# Substitutions in a minibinder against beta-lactamase HcpC

The surface covered by the binder on beta-lactamase HcpC from Moraxellaceae spanned several helices and their connecting loops, mixing glutamates with aromatic, aliphatic and amide side chains. The binder comprised 66 residues arranged in two helices. All structures were predicted, and all binding outcomes were computed from them rather than measured.

Target sequence: MYYNGEGVRQDYTKAVEWYTKAANQGDAGAQYNLGIMYDQGQGVHQDYIKAHEWYTKAANQGYAEAQNNLGVLYAEGKGVRQDYAKAAEWYTKAANQGYAGAQYNLGLMYAEGKGVRQDYKKAVEWYTKAANQDYADAQNNLGLMYVEGEGVRQDYAKAREWYLKAAAQNFAQAQFNLGTLYYNGQGVRQDYHAAKEWLGKACDNGYQGGCDEYRKLNQRGY

Starting binder sequence: MEDLSLLDALTRFIYLTKRIKQVSEELEKESSGASRKRLKFRIQMLKNNAGFWYLQAIKQLKKMLQ

Structure prediction before any mutation:
Amino acid sequence: MYYNGEGVRQDYTKAVEWYTKAANQGDAGAQYNLGIMYDQGQGVHQDYIKAHEWYTKAANQGYAEAQNNLGVLYAEGKGVRQDYAKAAEWYTKAANQGYAGAQYNLGLMYAEGKGVRQDYKKAVEWYTKAANQDYADAQNNLGLMYVEGEGVRQDYAKAREWYLKAAAQNFAQAQFNLGTLYYNGQGVRQDYHAAKEWLGKACDNGYQGGCDEYRKLNQRGY
Amino acid sequence: MEDLSLLDALTRFIYLTKRIKQVSEELEKESSGASRKRLKFRIQMLKNNAGFWYLQAIKQLKKMLQ
């Protein structure tokens, strides 16, 4: 009997049947995947209430990805009443297991003071953990924390280092920010040619602001 | 990878605009030339990040209207 992995991806209805059986037997991974299918309407009608139910079962078994996605449902009020405090609680559980996405989300909660008392030092701590796992959004936000000097002492050279790591992953926002550092000579010697190159990469990765600033430097002869 | 929602983009944008306002008020009170340069650069970097989320929100809004 020939099995083709493409058939599983294209037949979401059969995947739902399989995951439902395993999820009812208590398989946390299947409960998580079934939650995703209801969240996205894959093989079933989209249903955030059912997504919440299945994510909760997987999350209560300690499945970090489900804990994070349950946090997202609470933060956005999808299938449940919006509740930033519950979102932060579930993000904390996933973040303590080392899940970089939840570490980033928890960092955001502390930076914005949503569901927790605003605390830039805790935001930096959680962003740093996610950034050390190469989570580009956290690396970019950590770079901004060093530019601002919030939760850490202001340090443009450290901001550049974190922006460079995110930019090397083609994170357009960080490429644009790195281009801005070179343009202004902050944390690095001013260099309009380097700025143009990073702004061009941000443009290539879909950030129109990068295209606009690249064009301006090009018109100036750089 | 989670799809960016309009709500997420607007939330980030609104937060960053509040930060820009706070830092701009500090700039208005600051007389030191060196400190003013640092505050102006902070505002520029906050505007870079706010501009990104604004464009993401517009992108998502266009998708919803189609």

Each mutant was compared with the parent sequence, meaning the best design up to that point. Residues cited with numbers up to 66 belong to the binder, and those with higher numbers to the target.

## 1. Arg12Leu

Arg12, in the binder's first helix, formed a salt bridge with target Glu112. With Arg12Leu, the complex was predicted to be less stable, and the parent sequence was kept. The mutant could not be placed reliably on the target, but leucine's inability to pair with a carboxylate offered a likely explanation.

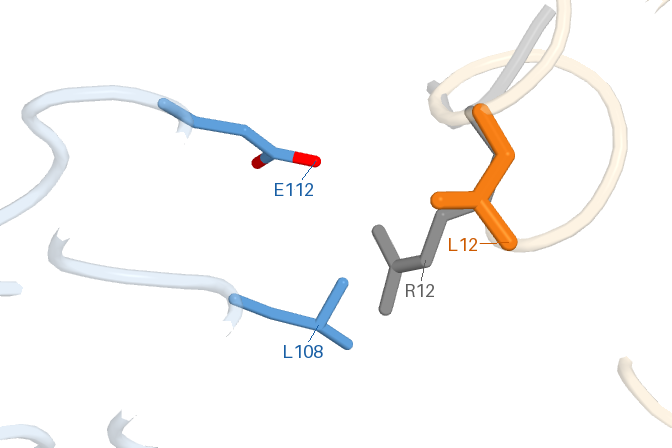
Arg12Leu beside target Leu108 and Glu112, with the old side chain in gray, the new one in orange and target residues in blue. Each close-up shows one of several predicted models, with close polar atoms joined by dashes; the text counts only contacts that most of the models share.

## 2. Phe41Tyr/Gln44Ile

In the second helix, Phe41 lay against target Val147, Tyr156, Leu181, Asn184 and Gln186, while Gln44 touched Thr180 and hydrogen-bonded to Asn184. Predicted affinity was greatly diminished by Phe41Tyr/Gln44Ile, and the pair was dropped. No dependable binding geometry emerged. An added hydroxyl in a close-fitting site, a lost amide, or both may have been responsible.

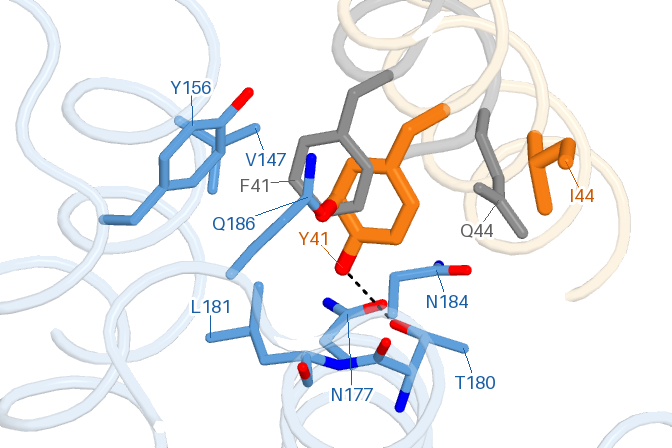
Phe41Tyr/Gln44Ile with target Val147, Tyr156, Thr180, Leu181, Asn184 and Gln186.

## 3. Leu16His/Asn48Met

Leu16 grazed target Leu144. Asn48 rested on Phe176 and hydrogen-bonded to Asn177, Thr180 and, through its own backbone, Tyr207. Leu16His/Asn48Met appeared highly detrimental to modelled binding and was not retained. The mutant's placement was uncertain. Methionine presumably gave up the amide's hydrogen bonds, although a polar histidine near Leu144 could also have contributed.

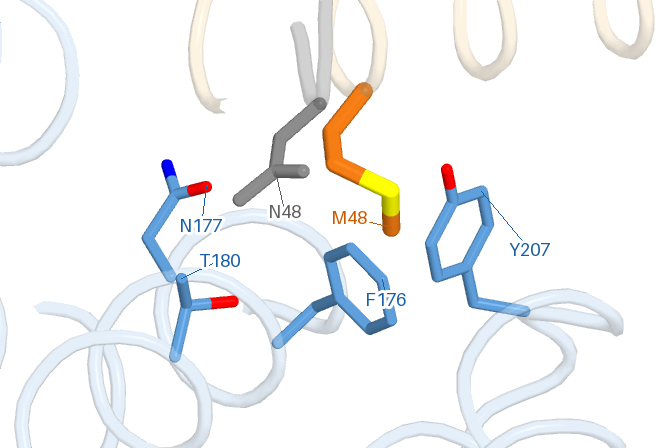
Asn48Met, superimposed on the parent's pose, with target Phe176, Asn177, Thr180 and Tyr207.

## 4. Leu7His/Leu10Ile

Early in the first helix, Leu7 made marginal contact with target Glu76, and Leu10 had no consistent partner. With Leu7His/Leu10Ile in place, predicted binding rose, and this mutant became the parent sequence. His7 lay against Glu76 and hydrogen-bonded to Gln82, Tyr84 and the Ala75 backbone, while Ile10 remained unengaged. The polar ring plausibly anchored this end of the helix, although neither substitution was tested alone.

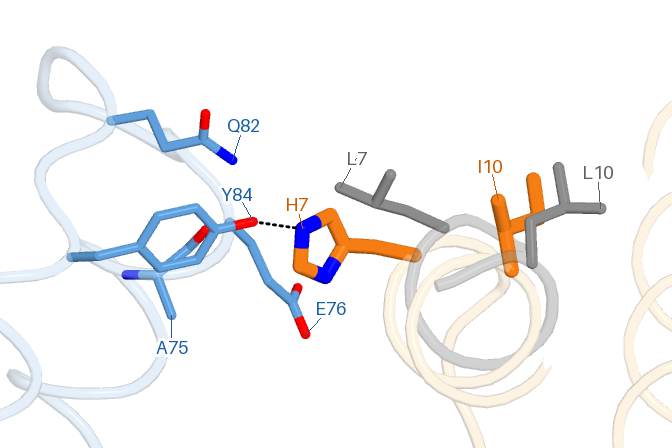
Leu7His/Leu10Ile with target Ala75, Glu76, Gln82 and Tyr84.

## 5. Asp8Glu/Gln44Lys

Asp8 sat near the like charge of target Glu76, and Gln44 only brushed Thr180 in this parent's model. The Asp8Glu/Gln44Lys mutant roughly matched the parent sequence in computed binding and was not adopted. Glu8 stayed close to Glu76, so any repulsion probably persisted. Lys44 lay along Thr180 and Asn184, and binder Phe41 also reached Thr180, without evident net benefit.

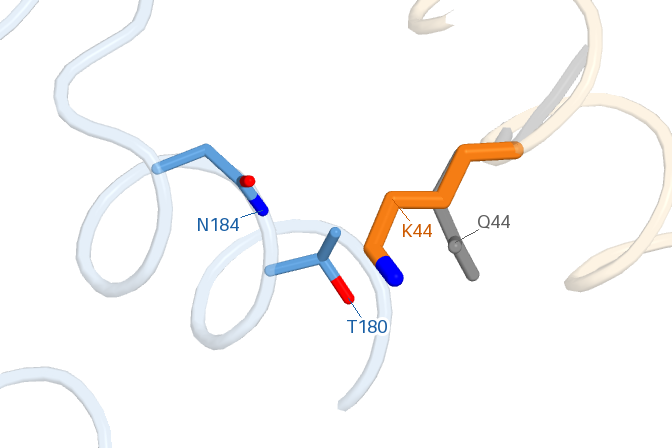
Gln44Lys beside target Thr180 and Asn184.

## 6. Leu55Glu

Leu55, in the second helix, leaned on target Tyr207. With Leu55Glu, the target was predicted to be engaged better, and the substitution was carried forward. Glu55 kept the Tyr207 contact, touched Gln208 and hydrogen-bonded to the backbone of Gln208 and Gly209. Further hydrogen bonds joined the binder's Phe52 backbone to Tyr207, and Lys59 to the Gly206 backbone. Glutamate probably suited this site because its methylenes preserved packing while its carboxylate accepted bonds from backbone amides.

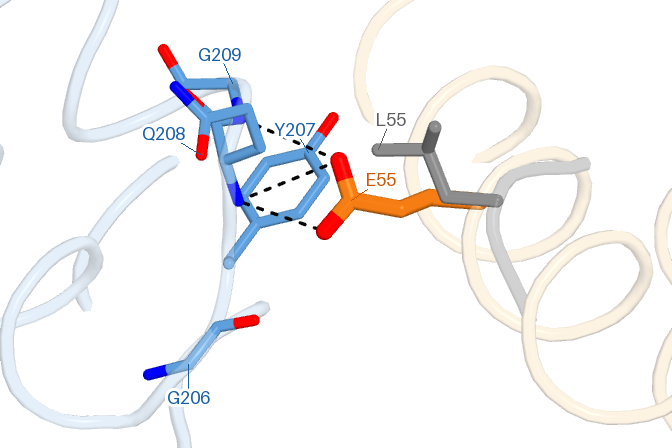
Leu55Glu with target Gly206, Tyr207, Gln208 and Gly209.

## 7. Phe41Glu

Phe41 still nestled among target Val147, Tyr156, Leu181, Asn184 and Gln186. Once the binder acquired Phe41Glu, the modelled complex was far less stable, so phenylalanine was kept. Glu41 hydrogen-bonded to Tyr156 and touched Gln186 but lost the other partners. Added contacts from binder Met45 to Leu144 and Leu181 did not compensate, suggesting that the site favored a large nonpolar ring.

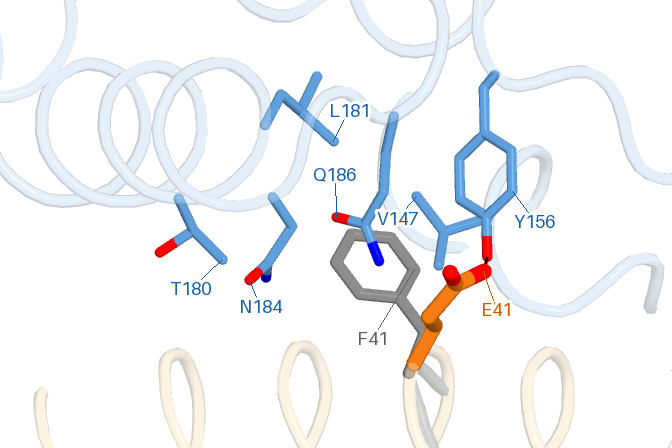
Phe41Glu with target Val147, Tyr156, Leu181, Asn184 and Gln186.

## 8. Tyr15Val/Trp53Thr

Tyr15 covered target Ala111 and Glu112 and hydrogen-bonded to Tyr120 and the Ala111 backbone, whereas Trp53 only skimmed Gln173. Computed affinity dropped sharply with Tyr15Val/Trp53Thr, which was discarded. Val15 reached only Glu112, and Thr53 had no lasting contact. Binder Arg12 exchanged its Glu112 salt bridge for a hydrogen bond to Tyr104, and Lys59 lost its bond to Gly206. Removal of the tyrosine's reach and hydroxyl was a plausible cause, although an effect of Trp53Thr could not be excluded.

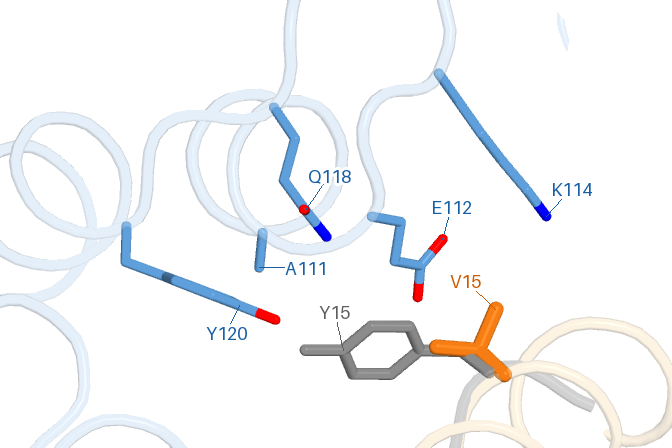
Tyr15Val with target Ala111, Glu112, Lys114, Gln118 and Tyr120.

## 9. Asn48Ser/Asn49His

Asn48 touched target Phe176 and hydrogen-bonded to Thr180, while Asn49 touched Leu144 and bonded to Asn140 and Gln173. Asn48Ser/Asn49His appeared largely inconsequential for predicted binding, and the parent sequence stood. Ser48 kept the Phe176 contact and bonded to Asn177. His49 lay against Asn140 and Leu144 and bonded to Tyr163 and Asn177, while binder Gln44 lost its bond to Asn184. One polar network seemed to have replaced another of similar value.

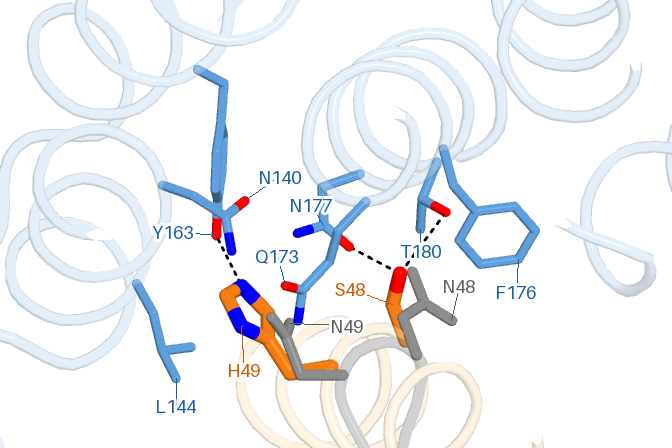
Asn48Ser/Asn49His with target Asn140, Leu144, Tyr163, Gln173, Phe176, Asn177 and Thr180.

## 10. His7Tyr

His7 rested on target Glu76 and hydrogen-bonded to Tyr84 and the Ala75 backbone. With His7Tyr in place, modelled binding stayed about level, and histidine was retained. Tyr7 reproduced these contacts, implying that either ring could supply both the packing surface and the polar group.

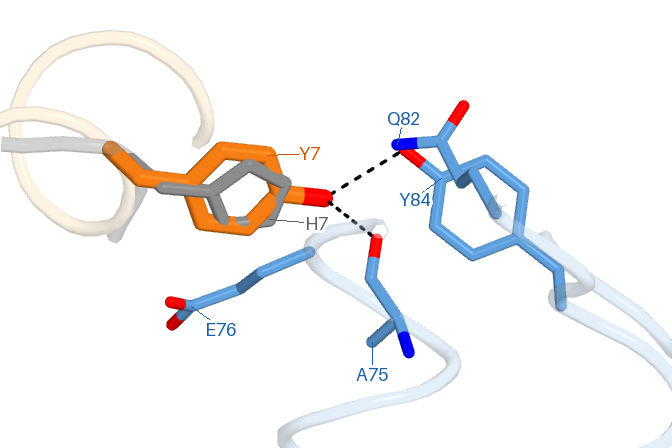
His7Tyr with target Ala75, Glu76, Gln82 and Tyr84.

## 11. Leu16Lys/Arg19Thr

Leu16 lay just within reach of target Leu144, and Arg19 formed salt bridges with Glu148 and Glu150. The Leu16Lys/Arg19Thr mutant was predicted to underperform the parent sequence by a wide margin and was set aside. Its contacts could not be assigned with confidence. Short, neutral threonine could not replace the salt bridges, but the other mutant with a polar residue at position 16 had also fared badly, so either substitution may have mattered.

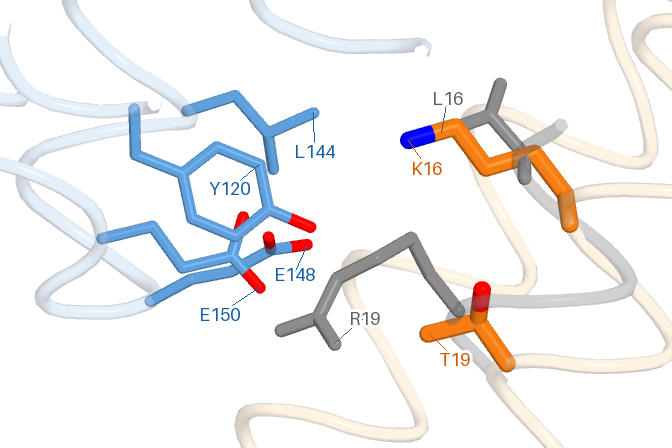
Leu16Lys/Arg19Thr with target Tyr120, Leu144, Glu148 and Glu150.

## 12. Arg12Lys

Arg12 ran along target Leu108 and paired with Glu112. With Arg12Lys, the target was predicted to be engaged less well, and arginine stayed. Lys12 still touched Leu108 but hydrogen-bonded to Tyr104 instead of bridging to Glu112. Binder Asp8 no longer lay near Glu76, which did not offset the loss. Together with Arg12Leu, this suggested that the salt bridge depended on arginine's length and forked tip as well as its charge.

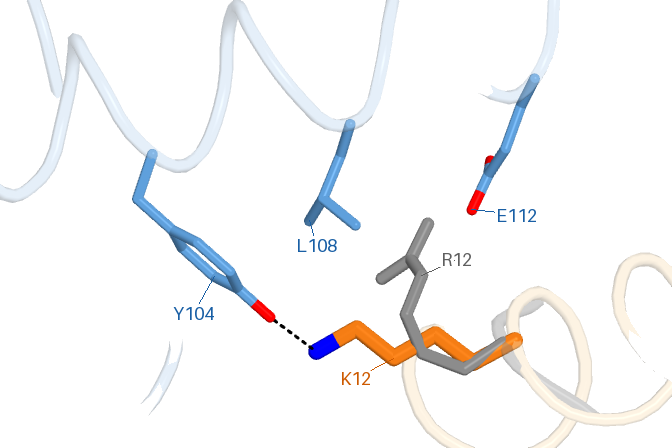
Arg12Lys with target Tyr104, Leu108 and Glu112.

## 13. Glu2Arg/Arg38Asn

Glu2, in the binder's N-terminal loop, had no regular partner, and Arg38, in the second helix, scarcely met target Gln154 and Tyr156. Glu2Arg/Arg38Asn gave a more stable predicted complex and became the parent sequence. Asn38 hydrogen-bonded to both Gln154 and Tyr156, Arg2 lightly touched target Asn69 and Val72, and binder Phe41 lost contact with Val147. The compact amide may have fitted better, but its effect was not separated from that of the charge reversal at position 2.

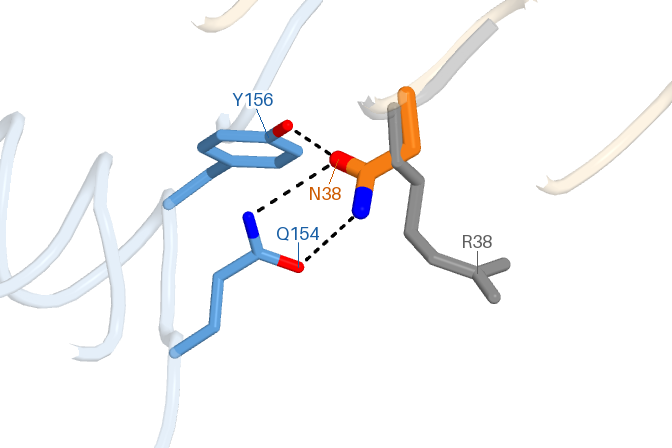
Arg38Asn beside target Gln154 and Tyr156.

## 14. Leu4Tyr

Leu4, also in the N-terminal loop, made no persistent contact with the target. Predicted affinity improved with Leu4Tyr, which was carried forward. Tyr4 hydrogen-bonded to target Asp137, and binder Arg2 now formed a salt bridge with Asp137 and a hydrogen bond with Tyr135. The Asn48 backbone regained its bond to Tyr207, while Lys59 lost its bond to Gly206. The tyrosine probably helped to tether the loop where Arg2 could also engage.

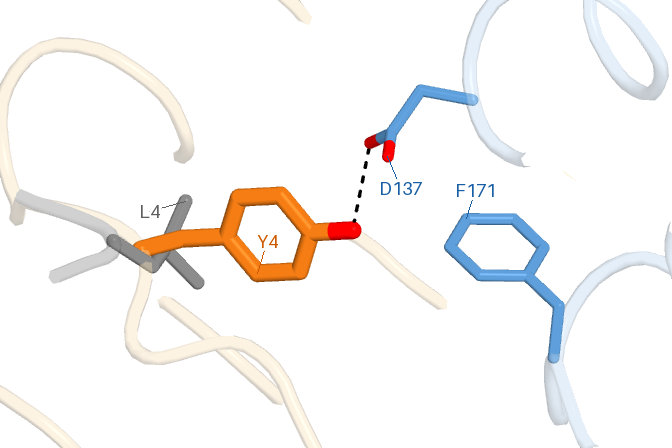
Leu4Tyr beside target Asp137 and Phe171.

## 15. Asn49Leu/Phe52Ile

Asn49 touched target Leu144 and hydrogen-bonded to Asn140, Gln173 and Asn177. Phe52 lay against Gln173 and Tyr207, bonding to the latter through its own backbone. Asn49Leu/Phe52Ile appeared detrimental to computed binding and was not kept. Leu49 made only glancing contacts, and Ile52 preserved the packing but not the backbone bond. The bonds from Asn48 to Tyr207 and from Glu55 to Gly209 also disappeared. Because histidine had been tolerated at position 49, lost polarity was a reasonable explanation, though the missing Phe52 ring may have contributed.

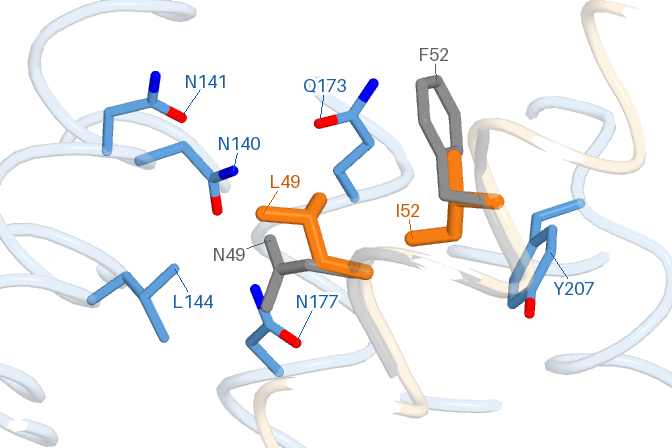
Asn49Leu/Phe52Ile with target Asn140, Asn141, Leu144, Gln173, Asn177 and Tyr207.

## Final design and target preferences

The best design was mutant 14, which carried Glu2Arg/Leu4Tyr/Leu7His/Leu10Ile/Arg38Asn/Leu55Glu. Its predicted binding was far better than that of the starting design, and its interface was modelled with confidence.

Final binder sequence: MRDYSLHDAITRFIYLTKRIKQVSEELEKESSGASRKNLKFRIQMLKNNAGFWYEQAIKQLKKMLQ

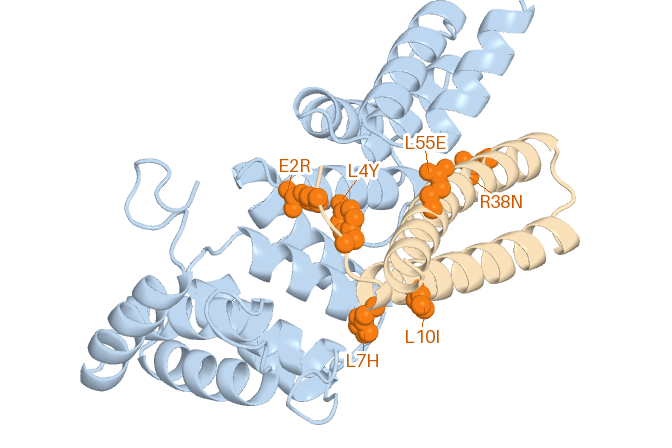
The whole final complex, with the target in pale blue, the binder in pale orange and side chains that differ from the start as orange spheres.

Along the binder's first helix, the predictions favored arginine at position 12, facing target Glu112, and a hydrogen-bonding ring, histidine or tyrosine, at position 7. Paired substitutions also supported keeping Tyr15 against Ala111 and Tyr120, and Arg19 against Glu148 and Glu150. In the preceding loop, tyrosine at position 4 was preferred, sharing Asp137 with Arg2.

Along the second helix, they favored phenylalanine at position 41, hydrogen-bonding side chains at 38, 48 and 49, and glutamate at 55 to meet the target backbone. Binder Arg42, Met45 and Leu46 also lined the interface but were never varied. The changes to avoid, according to the models, were placing a carboxylate at position 41 and replacing Arg12, even with lysine. Less certainly, because they were tested only in pairs, polar residues at position 16 and nonpolar ones at 44, 48 or 49 were also disfavored.